Designing a nanobody against a Nitrososphaerota response regulator receiver protein

Target, a response regulator receiver protein from Nitrososphaerota: MTSVIVADDEHDVVDTLSFLLEQNGINVIGKAYDGEEASELFFLHKPDVILLDLNMPNYDGHYAIEKIKQKDPNAKIIAISAYLDKHFQANQVSAVFSKPYEIAEIVEEIKKIAN

Starting nanobody (both chains are numbered sequentially): QVQLVESGGGLVQAGGSLRLSCAASGRTSSVNLIGWFRQAQGKEREFVATIRLSDGIGYYTNSVKGRFTISRDDATNTVYLQMNSLKPEDTAIYYCAAKKGSPGRIAFLAASYDYWGQGTQVTVSS

Modelled complex:
């Protein structure tokens, strides 16, 4: 079963997204609420994919990406962002979703890249 | 249902330029990304650039930023890769690829892309 960590500073978002992912056969093995916790849980649990909101206070998603990629350049990261800009670096993440997003498309992408 | 045909490859001297074209046909209305991957001999296929069709914004791998430009012509359903300041390390088969999805998605892995062209050879001599 494909394993993921969900990282977002909003607890209700984490709970709702985790529930929907599990309804679609994805195992949520960790929940993180800032970028430092996200990076720590990534190395502790070694998920197939981390689903990571970029906008979190203090330790944001960019912090998490940098910490994770520094130790595991092959980490599979799906970033969630309020908007997409042209300066986003392709070598740091596997895919990006802007808000609002469709859960089915996130599930599809997780399944595509986990293997 | 989507067909991609690459053209414009060839042999060029280091420092030179080439322009690749990817002509898309078939049921292209659901396609959100068209991009380029390349495969050097003995290596895995790697991401080069992609353009999001909803807004025309291009994304690039670091090794080609400032040298390569991806663009589109909606009238002809064609995506271009302008390759300037070519280096021997750019030698590869270049593949056009397309991904279906909503406009809010970007993808950088070959596994994420749904349709593929046959490839065009680019050879950069020193």
């Amino acid at each position: 079963m494909t394993s993921v960590i969900v990282a977002d500073d909003e607890h209700d978002v984490v709970d709702t997204l985790s529930f929907l992912l599990e309804q679609n056969g994805i195992n949520v093995i960790g929940k993180a609420y800032d970028g430092e916790e996200a990076s720590e849980l990534f190395f502790l649990h070694k998920p197939d994919v981390i689903l990571l909101d970029l906008n979190m206070p203090n330790y944001d998603g960019h912090y998490a990406i940098e910490k994770i990629k520094q130790k595991d350049p092959n980490a599979k990261i799906i970033a969630i962002s309020a908007y997409l800009d042209k300066h986003f670096q392709a070598n740091q993440v596997s895919a990006v979703f802007s808000k609002p997003y469709e859960i089915a498309e996130i599930v599809e992408e997780i399944k595509k890249i986990a293997n | 249902q989507v067909q991609l045909v690459e053209s414009g490859g060839g042999l060029v001297q280091a420092g030179g330029s080439l322009r690749l074209s990817c002509a898309a046909s078939g049921r292209t209305s659901s396609v959100n990304l068209i991009g380029w991957f390349r495969q050097a001999q003995g290596k895995e296929r790697e991401f080069v650039a992609t353009i999001r069709l909803s807004d025309g914004i291009g994304y690039y791998t670091n090794s080609v930023k400032g040298r390569f430009t991806i663009s589109r012509d909606d009238a002809t359903n064609t995506v271009y890769l302008q390759m300037n300041s070519l280096k021997p390390e750019d030698t590869a088969i270049y593949y056009c690829a397309a991904k279906k999805g909503s406009p809010g998605r970007i993808a950088f892995l070959a596994a994420s892309y749904d349709y593929w062209g046959q490839g065009t050879q680019v050879t950069v001599s020193s």

Every structure here, and every rise or fall in binding, is a computed estimate rather than a measurement.

Mutant 1. Changing the nanobody's isoleucine 57 to glutamine and arginine 105 to lysine sends computed binding sharply down. In the starting design, Ile57 of CDR2 rests against target Lys86, while Arg105 of CDR3 lies on target Phe97 and forms salt bridges with Glu105, Glu108 and Glu109. The mutant has no reliable modelled pose, so the loss cannot be traced to either replacement. The starting design remains the reference, the best so far.

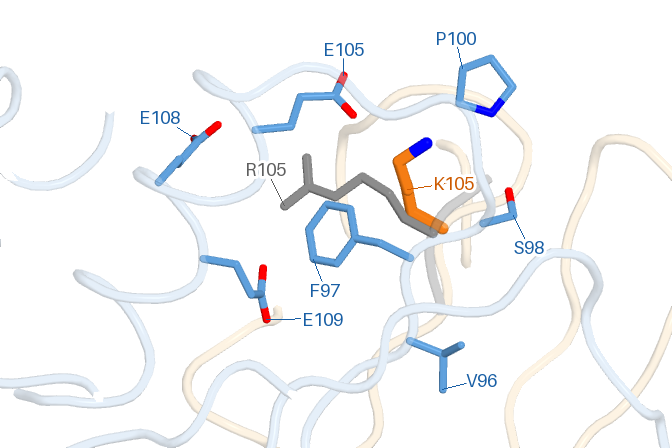
Arginine 105 to lysine near target Phe97, Glu105, Glu108 and Glu109, with the old side chain gray, the new one orange and target residues blue. Throughout, dashed lines are the polar contacts of just the one model drawn; the discussion ignores those that don't recur across predictions.

Mutant 2. With leucine 109 to alanine in CDR3, predicted affinity increases. The leucine packs against target Ser94 and Ile113. Alanine gives up Ile113 but keeps Ser94 and adds a backbone-to-backbone hydrogen bond with it. A smaller side chain probably lets the loop settle closer to the target's main chain. This mutant becomes the reference.

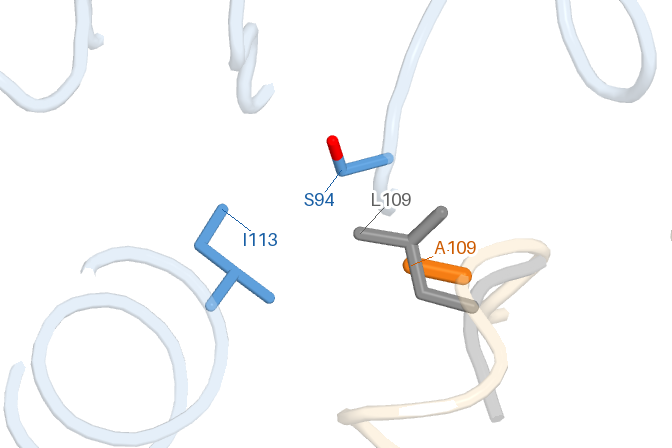
Leucine 109 to alanine, beside target Ser94 and Ile113.

Mutant 3. Replacing glycine 101 with proline in CDR3 makes computed binding drop steeply. Gly101 only grazes target Glu105, and the mutant cannot be placed on the target with confidence. Glycine allows backbone angles that other residues disfavor, so the cost may lie in the shape of the loop.

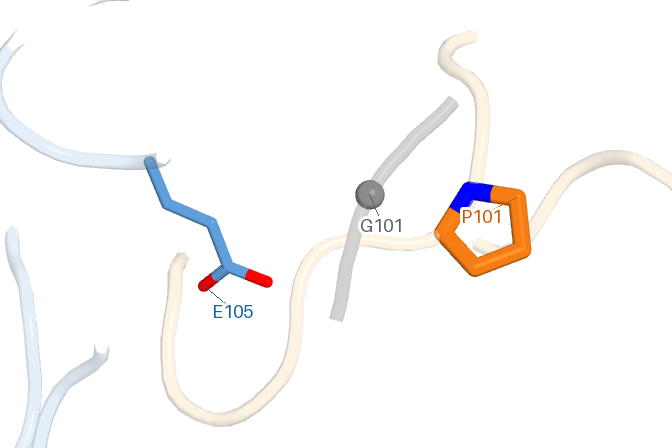
Glycine 101 to proline, next to target Glu105.

Mutant 4. Tyrosine 59 to serine in CDR2, together with glycine 101 to alanine, gives a large decrease in predicted affinity. In the reference, Tyr59 has only slight contact with target Leu84 and Lys86, as Gly101 does with Glu105. No dependable pose emerges, and such faint contacts do not explain the loss. A need for glycine at 101 would fit mutant 3, but the tyrosine could matter too.

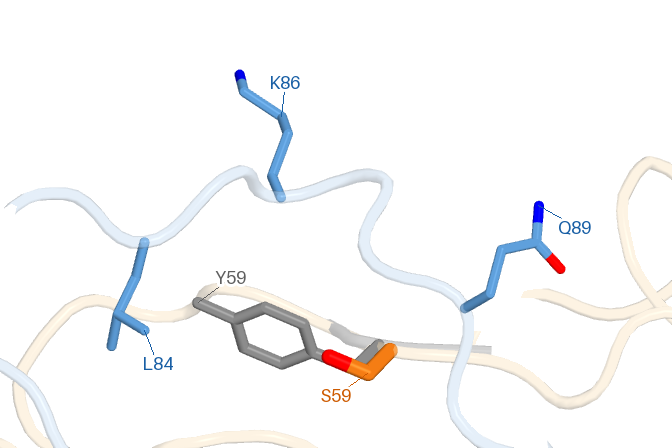
Tyrosine 59 to serine, near target Leu84, Lys86 and Gln89.

Mutant 5. When serine 102 in CDR3 is changed to leucine, computed binding goes down a long way. Ser102 hydrogen-bonds to target Glu105 through both its backbone and its hydroxyl. Leucine has no side-chain donor to offer a carboxylate and needs more room, which may be why the model finds no convincing complex.

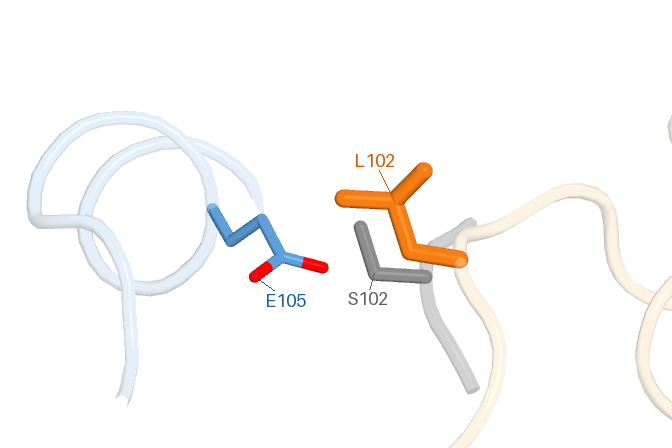
Serine 102 to leucine, facing target Glu105.

Mutant 6. Two CDR3 replacements, glycine 104 to aspartate and phenylalanine 108 to tyrosine, greatly decrease predicted affinity. Asp104 loses the glycine's backbone-to-backbone hydrogen bond with target Ser98, though it still bonds to that residue in other ways. Tyr108 keeps the backbone bond to target Ser94 and the packing on Ala90 and Val93, but no longer packs on Ser94. An extra negative charge may suit this acidic target poorly, or the hydroxyl may suit a largely nonpolar patch poorly; the pair cannot tell us which.

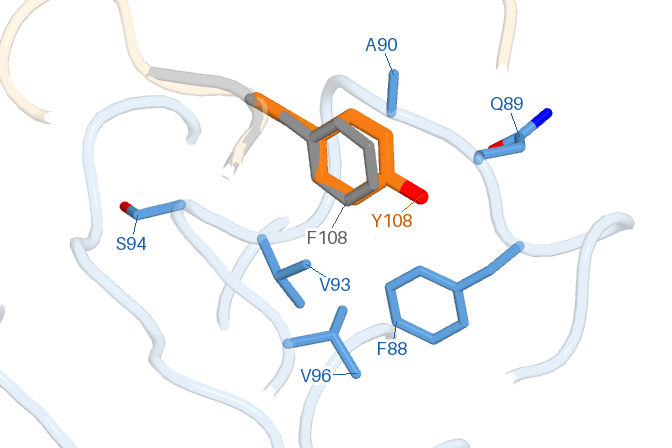
Phenylalanine 108 to tyrosine, among target Phe88, Ala90, Val93, Ser94 and Val96.

Mutant 7. Combining arginine 105 to lysine with phenylalanine 108 to tryptophan takes computed binding far below the reference. There, Arg105 lies on target Phe97 and pairs with Glu105, while Phe108 sits against Ala90, Val93 and Ser94. The mutant's position on the target is uncertain. Tryptophan may be too large for that patch, but Lys105 also appears in mutant 1, so both replacements are suspect.

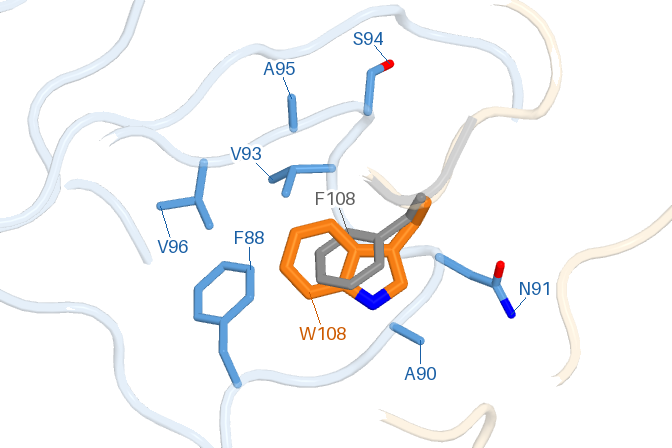
Phenylalanine 108 to tryptophan, near target Phe88, Ala90, Val93, Ser94 and Val96.

Mutant 8. For alanine 107 to tryptophan plus alanine 111 to aspartate, both in CDR3, predicted affinity decreases sharply. Ala107 just reaches target Ser94, Ala95 and Glu109, and Ala111 brushes Lys112. No trustworthy pose remains to inspect. Light contact need not mean spare room, and a tryptophan at 107 could push the loop off the target, although the aspartate may contribute.

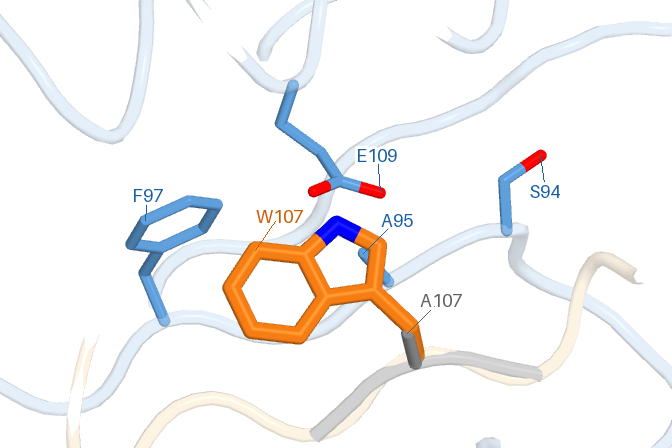
Alanine 107 to tryptophan, laid onto the reference pose, with target Ser94, Ala95, Phe97 and Glu109.

Mutant 9. Glycine 104 to lysine, on its own, sends computed binding strongly up. Lys104 keeps the backbone-to-backbone hydrogen bond with target Ser98, drops a second bond to it, and makes no salt bridge. Elsewhere, nanobody Asp114 comes close to the like-charged target Glu108. These contacts do not account for the gain. Added positive charge near an acidic surface, or a less floppy backbone, are possible reasons. This is the new reference, carrying Lys104 and Ala109.

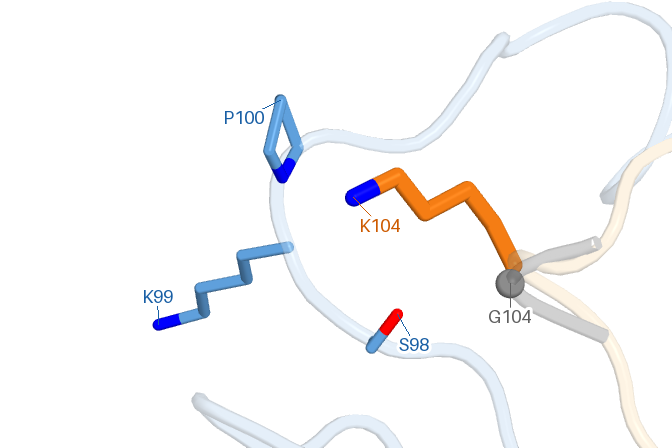
Glycine 104 to lysine, alongside target Ser98, Lys99 and Pro100.

Mutant 10. Predicted affinity increases with isoleucine 57 to valine and arginine 105 to leucine. Val57, like the isoleucine, hardly meets target Lys86. Leu105 gives up a hydrogen bond and the salt bridges to target Glu105, Glu108 and Glu109, yet still packs on Phe97, Glu105 and Glu109. The unfavorable approach of nanobody Asp114 to target Glu108 also disappears. The salt bridges are evidently dispensable here, perhaps because covering Phe97 matters more, though neither replacement can be credited alone. Both are carried into the reference.

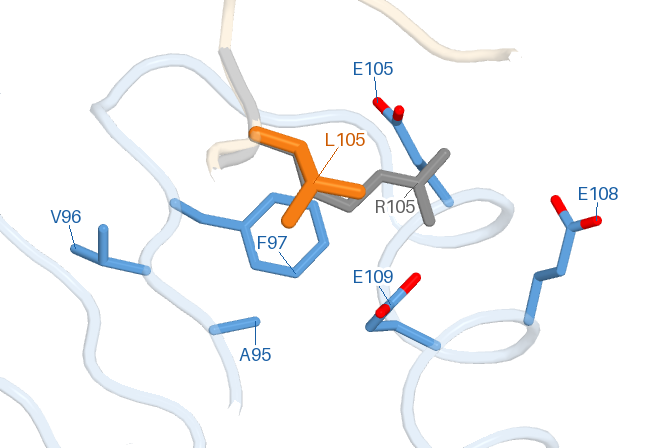
Arginine 105 to leucine, against target Phe97, Glu105, Glu108 and Glu109.

Mutant 11. Changing only alanine 107 to tyrosine lowers computed binding drastically. The alanine's light contacts with target Ser94, Ala95 and Glu109 give way to a complex that cannot be modelled with confidence. Taken with mutant 8, this suggests there is no space for an aromatic ring between nanobody residues 106 and 108, both of which bond to the target's backbone.

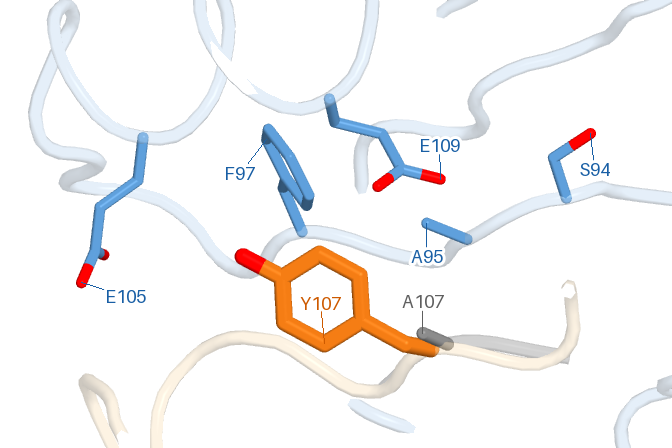
Alanine 107 to tyrosine, near target Ser94, Ala95, Phe97 and Glu109.

Mutant 12. Glycine 58 to serine in CDR2, paired with leucine 105 to proline, brings a large decrease in predicted affinity. Ser58 loses the glycine's faint contact with target Lys86, and Pro105 retains only Phe97 of the leucine's three partners. Nanobody Lys104 loses its backbone pairing with target Ser98, and Ser102 its backbone bond to target Glu105, though it now packs there. Nanobody Tyr59 shifts from target Lys86 to Leu84, and framework Lys65 gains a bond to the Lys86 backbone. Proline distorting CDR3 is a plausible reading, but it is not tested alone.

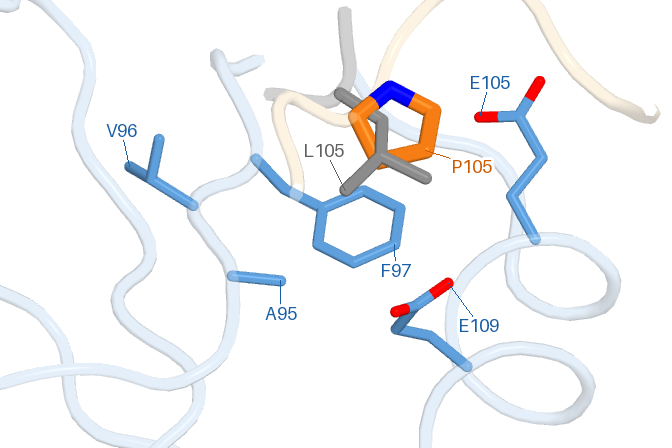
Leucine 105 to proline, with target Phe97, Glu105 and Glu109.

Mutant 13. With isoleucine 106 to leucine and phenylalanine 108 to tryptophan, computed binding goes down heavily. In the reference, Ile106 packs on target Leu84 and Val96 and bonds to the Val96 backbone. Phe108 contacts target Phe88, Ala90 and Val93 through Val96, and bonds to the Ser94 backbone. The mutant yields no credible pose. This close-fitting stretch may tolerate neither altered branching nor a larger ring, although either replacement could be responsible.

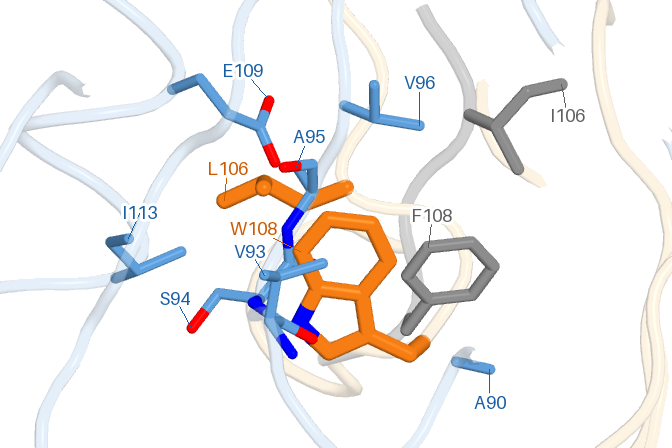
Phenylalanine 108 to tryptophan and isoleucine 106 to leucine, laid onto the reference pose, near target Ala90, Val93, Ser94 and Val96.

Mutant 14. Valine 57 to leucine along with serine 102 to aspartate decreases predicted affinity by a wide margin. Leu57 makes no lasting target contact, where valine had little to begin with. Asp102 lies against target Glu105 without either of the serine's hydrogen bonds, placing two acids together. Nanobody Leu105 also loses its packing on target Glu105, and Ile106 on target Val96. The contacts point toward position 102, though Leu57 is not ruled out.

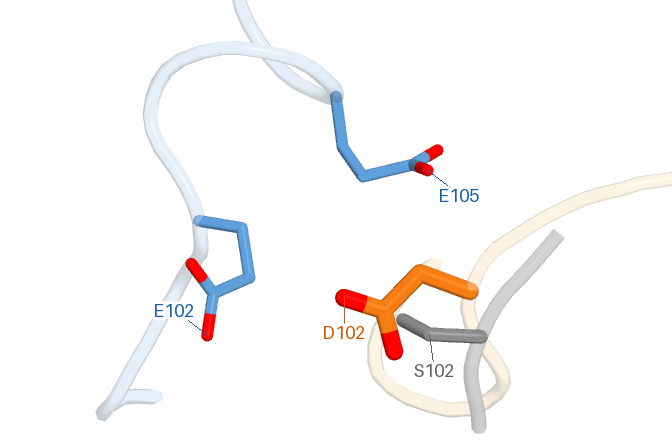
Serine 102 to aspartate, near target Glu102 and Glu105.

Mutant 15. After serine 102 to asparagine and phenylalanine 108 to leucine, computed binding is much lower. Asn102 keeps a side-chain hydrogen bond to target Glu105 but loses the backbone one. Leu108 holds most of the phenylalanine's contacts but falls short of target Ala95 and Val96. Once more, nanobody Leu105 comes off target Glu105 and Ile106 off target Val96. Extra bulk at 102, thinner packing at 108, or both may be at work.

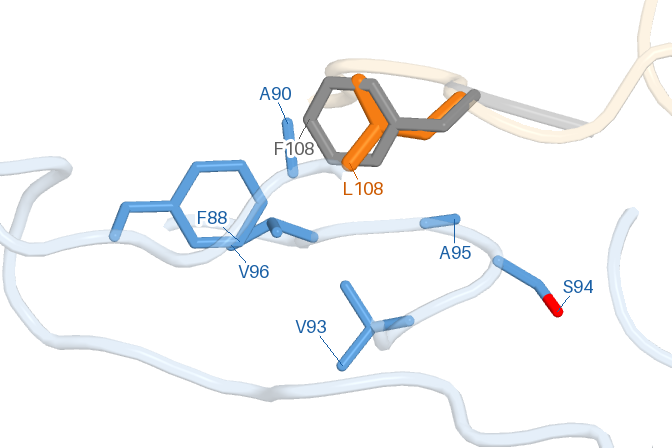
Phenylalanine 108 to leucine, among target Phe88, Ala90, Val93, Ser94, Ala95 and Val96.

Mutant 16. The single replacement serine 102 to isoleucine decreases predicted affinity severely. Ile102 packs on target Phe97 and Glu105 but forms neither hydrogen bond. Nanobody Lys104 gains a bond to target Ser98 and Leu105 gains contact with target Ala95, yet the same two packing contacts vanish as in mutants 14 and 15. That recurring pattern suggests a larger residue at 102 shifts the loop, and new nonpolar contact does not make up for it.

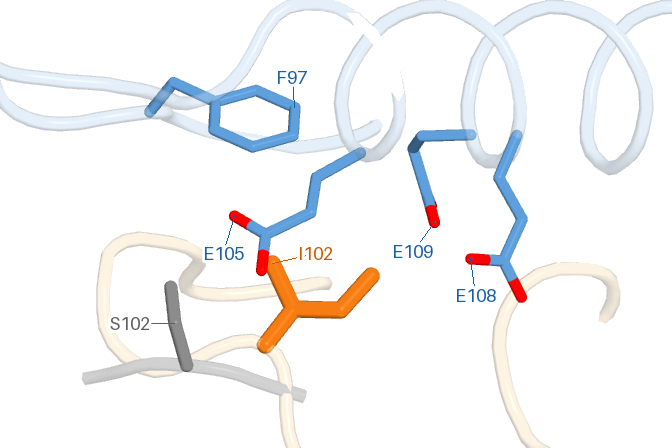
Serine 102 to isoleucine, beside target Phe97, Glu105, Glu108 and Glu109.

Mutant 17. Leucine 105 to phenylalanine and alanine 111 to tryptophan together bring computed binding down. Phe105 keeps target Phe97 and Glu109, adds Ala95 and Val96, and loses Glu105. Trp111 packs on target Lys76, Ser94, Lys112 and Ile113, a region the alanine scarcely reaches, and nanobody Lys104 gains a bond to target Ser98. The contacts do not explain the decrease, but they show that more contact need not improve the prediction.

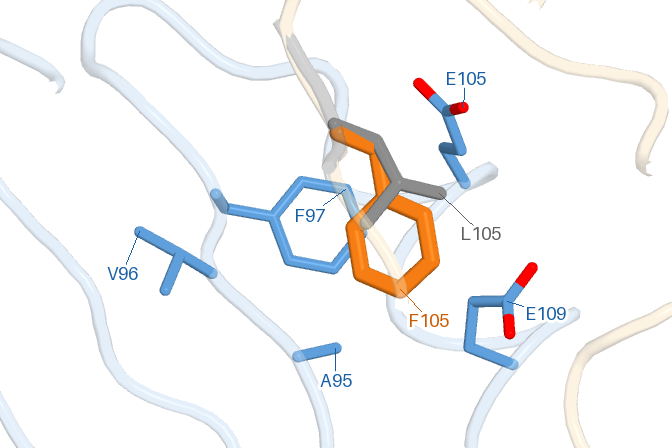
Leucine 105 to phenylalanine, against target Ala95, Val96, Phe97, Glu105 and Glu109.

The best design overall is mutant 10, which carries isoleucine 57 to valine, glycine 104 to lysine, arginine 105 to leucine and leucine 109 to alanine. Its predicted affinity is far above that of the starting nanobody, and its interface is modelled with confidence.

Final sequence: QVQLVESGGGLVQAGGSLRLSCAASGRTSSVNLIGWFRQAQGKEREFVATIRLSDGVGYYTNSVKGRFTISRDDATNTVYLQMNSLKPEDTAIYYCAAKKGSPKLIAFAAASYDYWGQGTQVTVSS

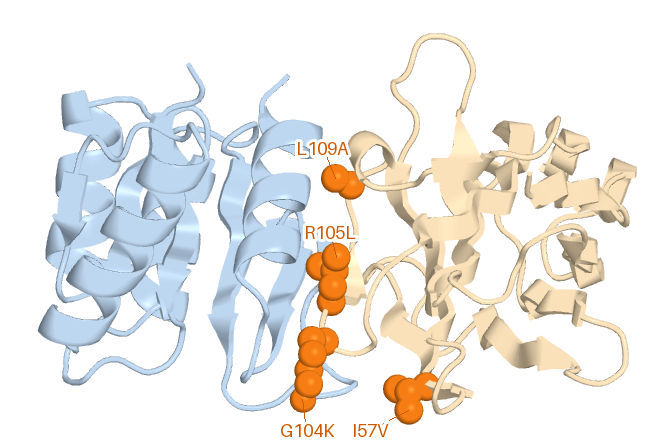
The whole final complex, with the target pale blue, the nanobody pale orange and the side chains that differ from the start as orange spheres.

The predictions favor a CDR3 that lies along the target's Ser94 to Ser98 stretch, with backbone hydrogen bonds from nanobody 104 to Ser98, 106 to Val96, and 108 and 109 to Ser94. Ile106 and Phe108 supply the central nonpolar packing, and no mutant changing them does as well, although each carries a second replacement. Leucine suits 105, over target Phe97, and Ser102 offers the small size and paired hydrogen bonds that target Glu105 seems to want. Lysine at 104 and alanine at 109 each raise computed binding on their own.

Around this core, nanobody Lys99 and Ser112 engage target Glu109, and Asp114 pairs with target Lys112. Tyr59 and framework Phe47, Asn62 and Lys65 meet the target between Lys86 and Ala90.

The predictions argue against proline at 101, larger residues at 102 and aromatic rings at 107. Acids at 102 or 104 and lysine or proline at 105 also look unfavorable, though only paired replacements support that. Overall, they favor side chains that let the loop stay seated on the target's strand over ones that simply add contacts.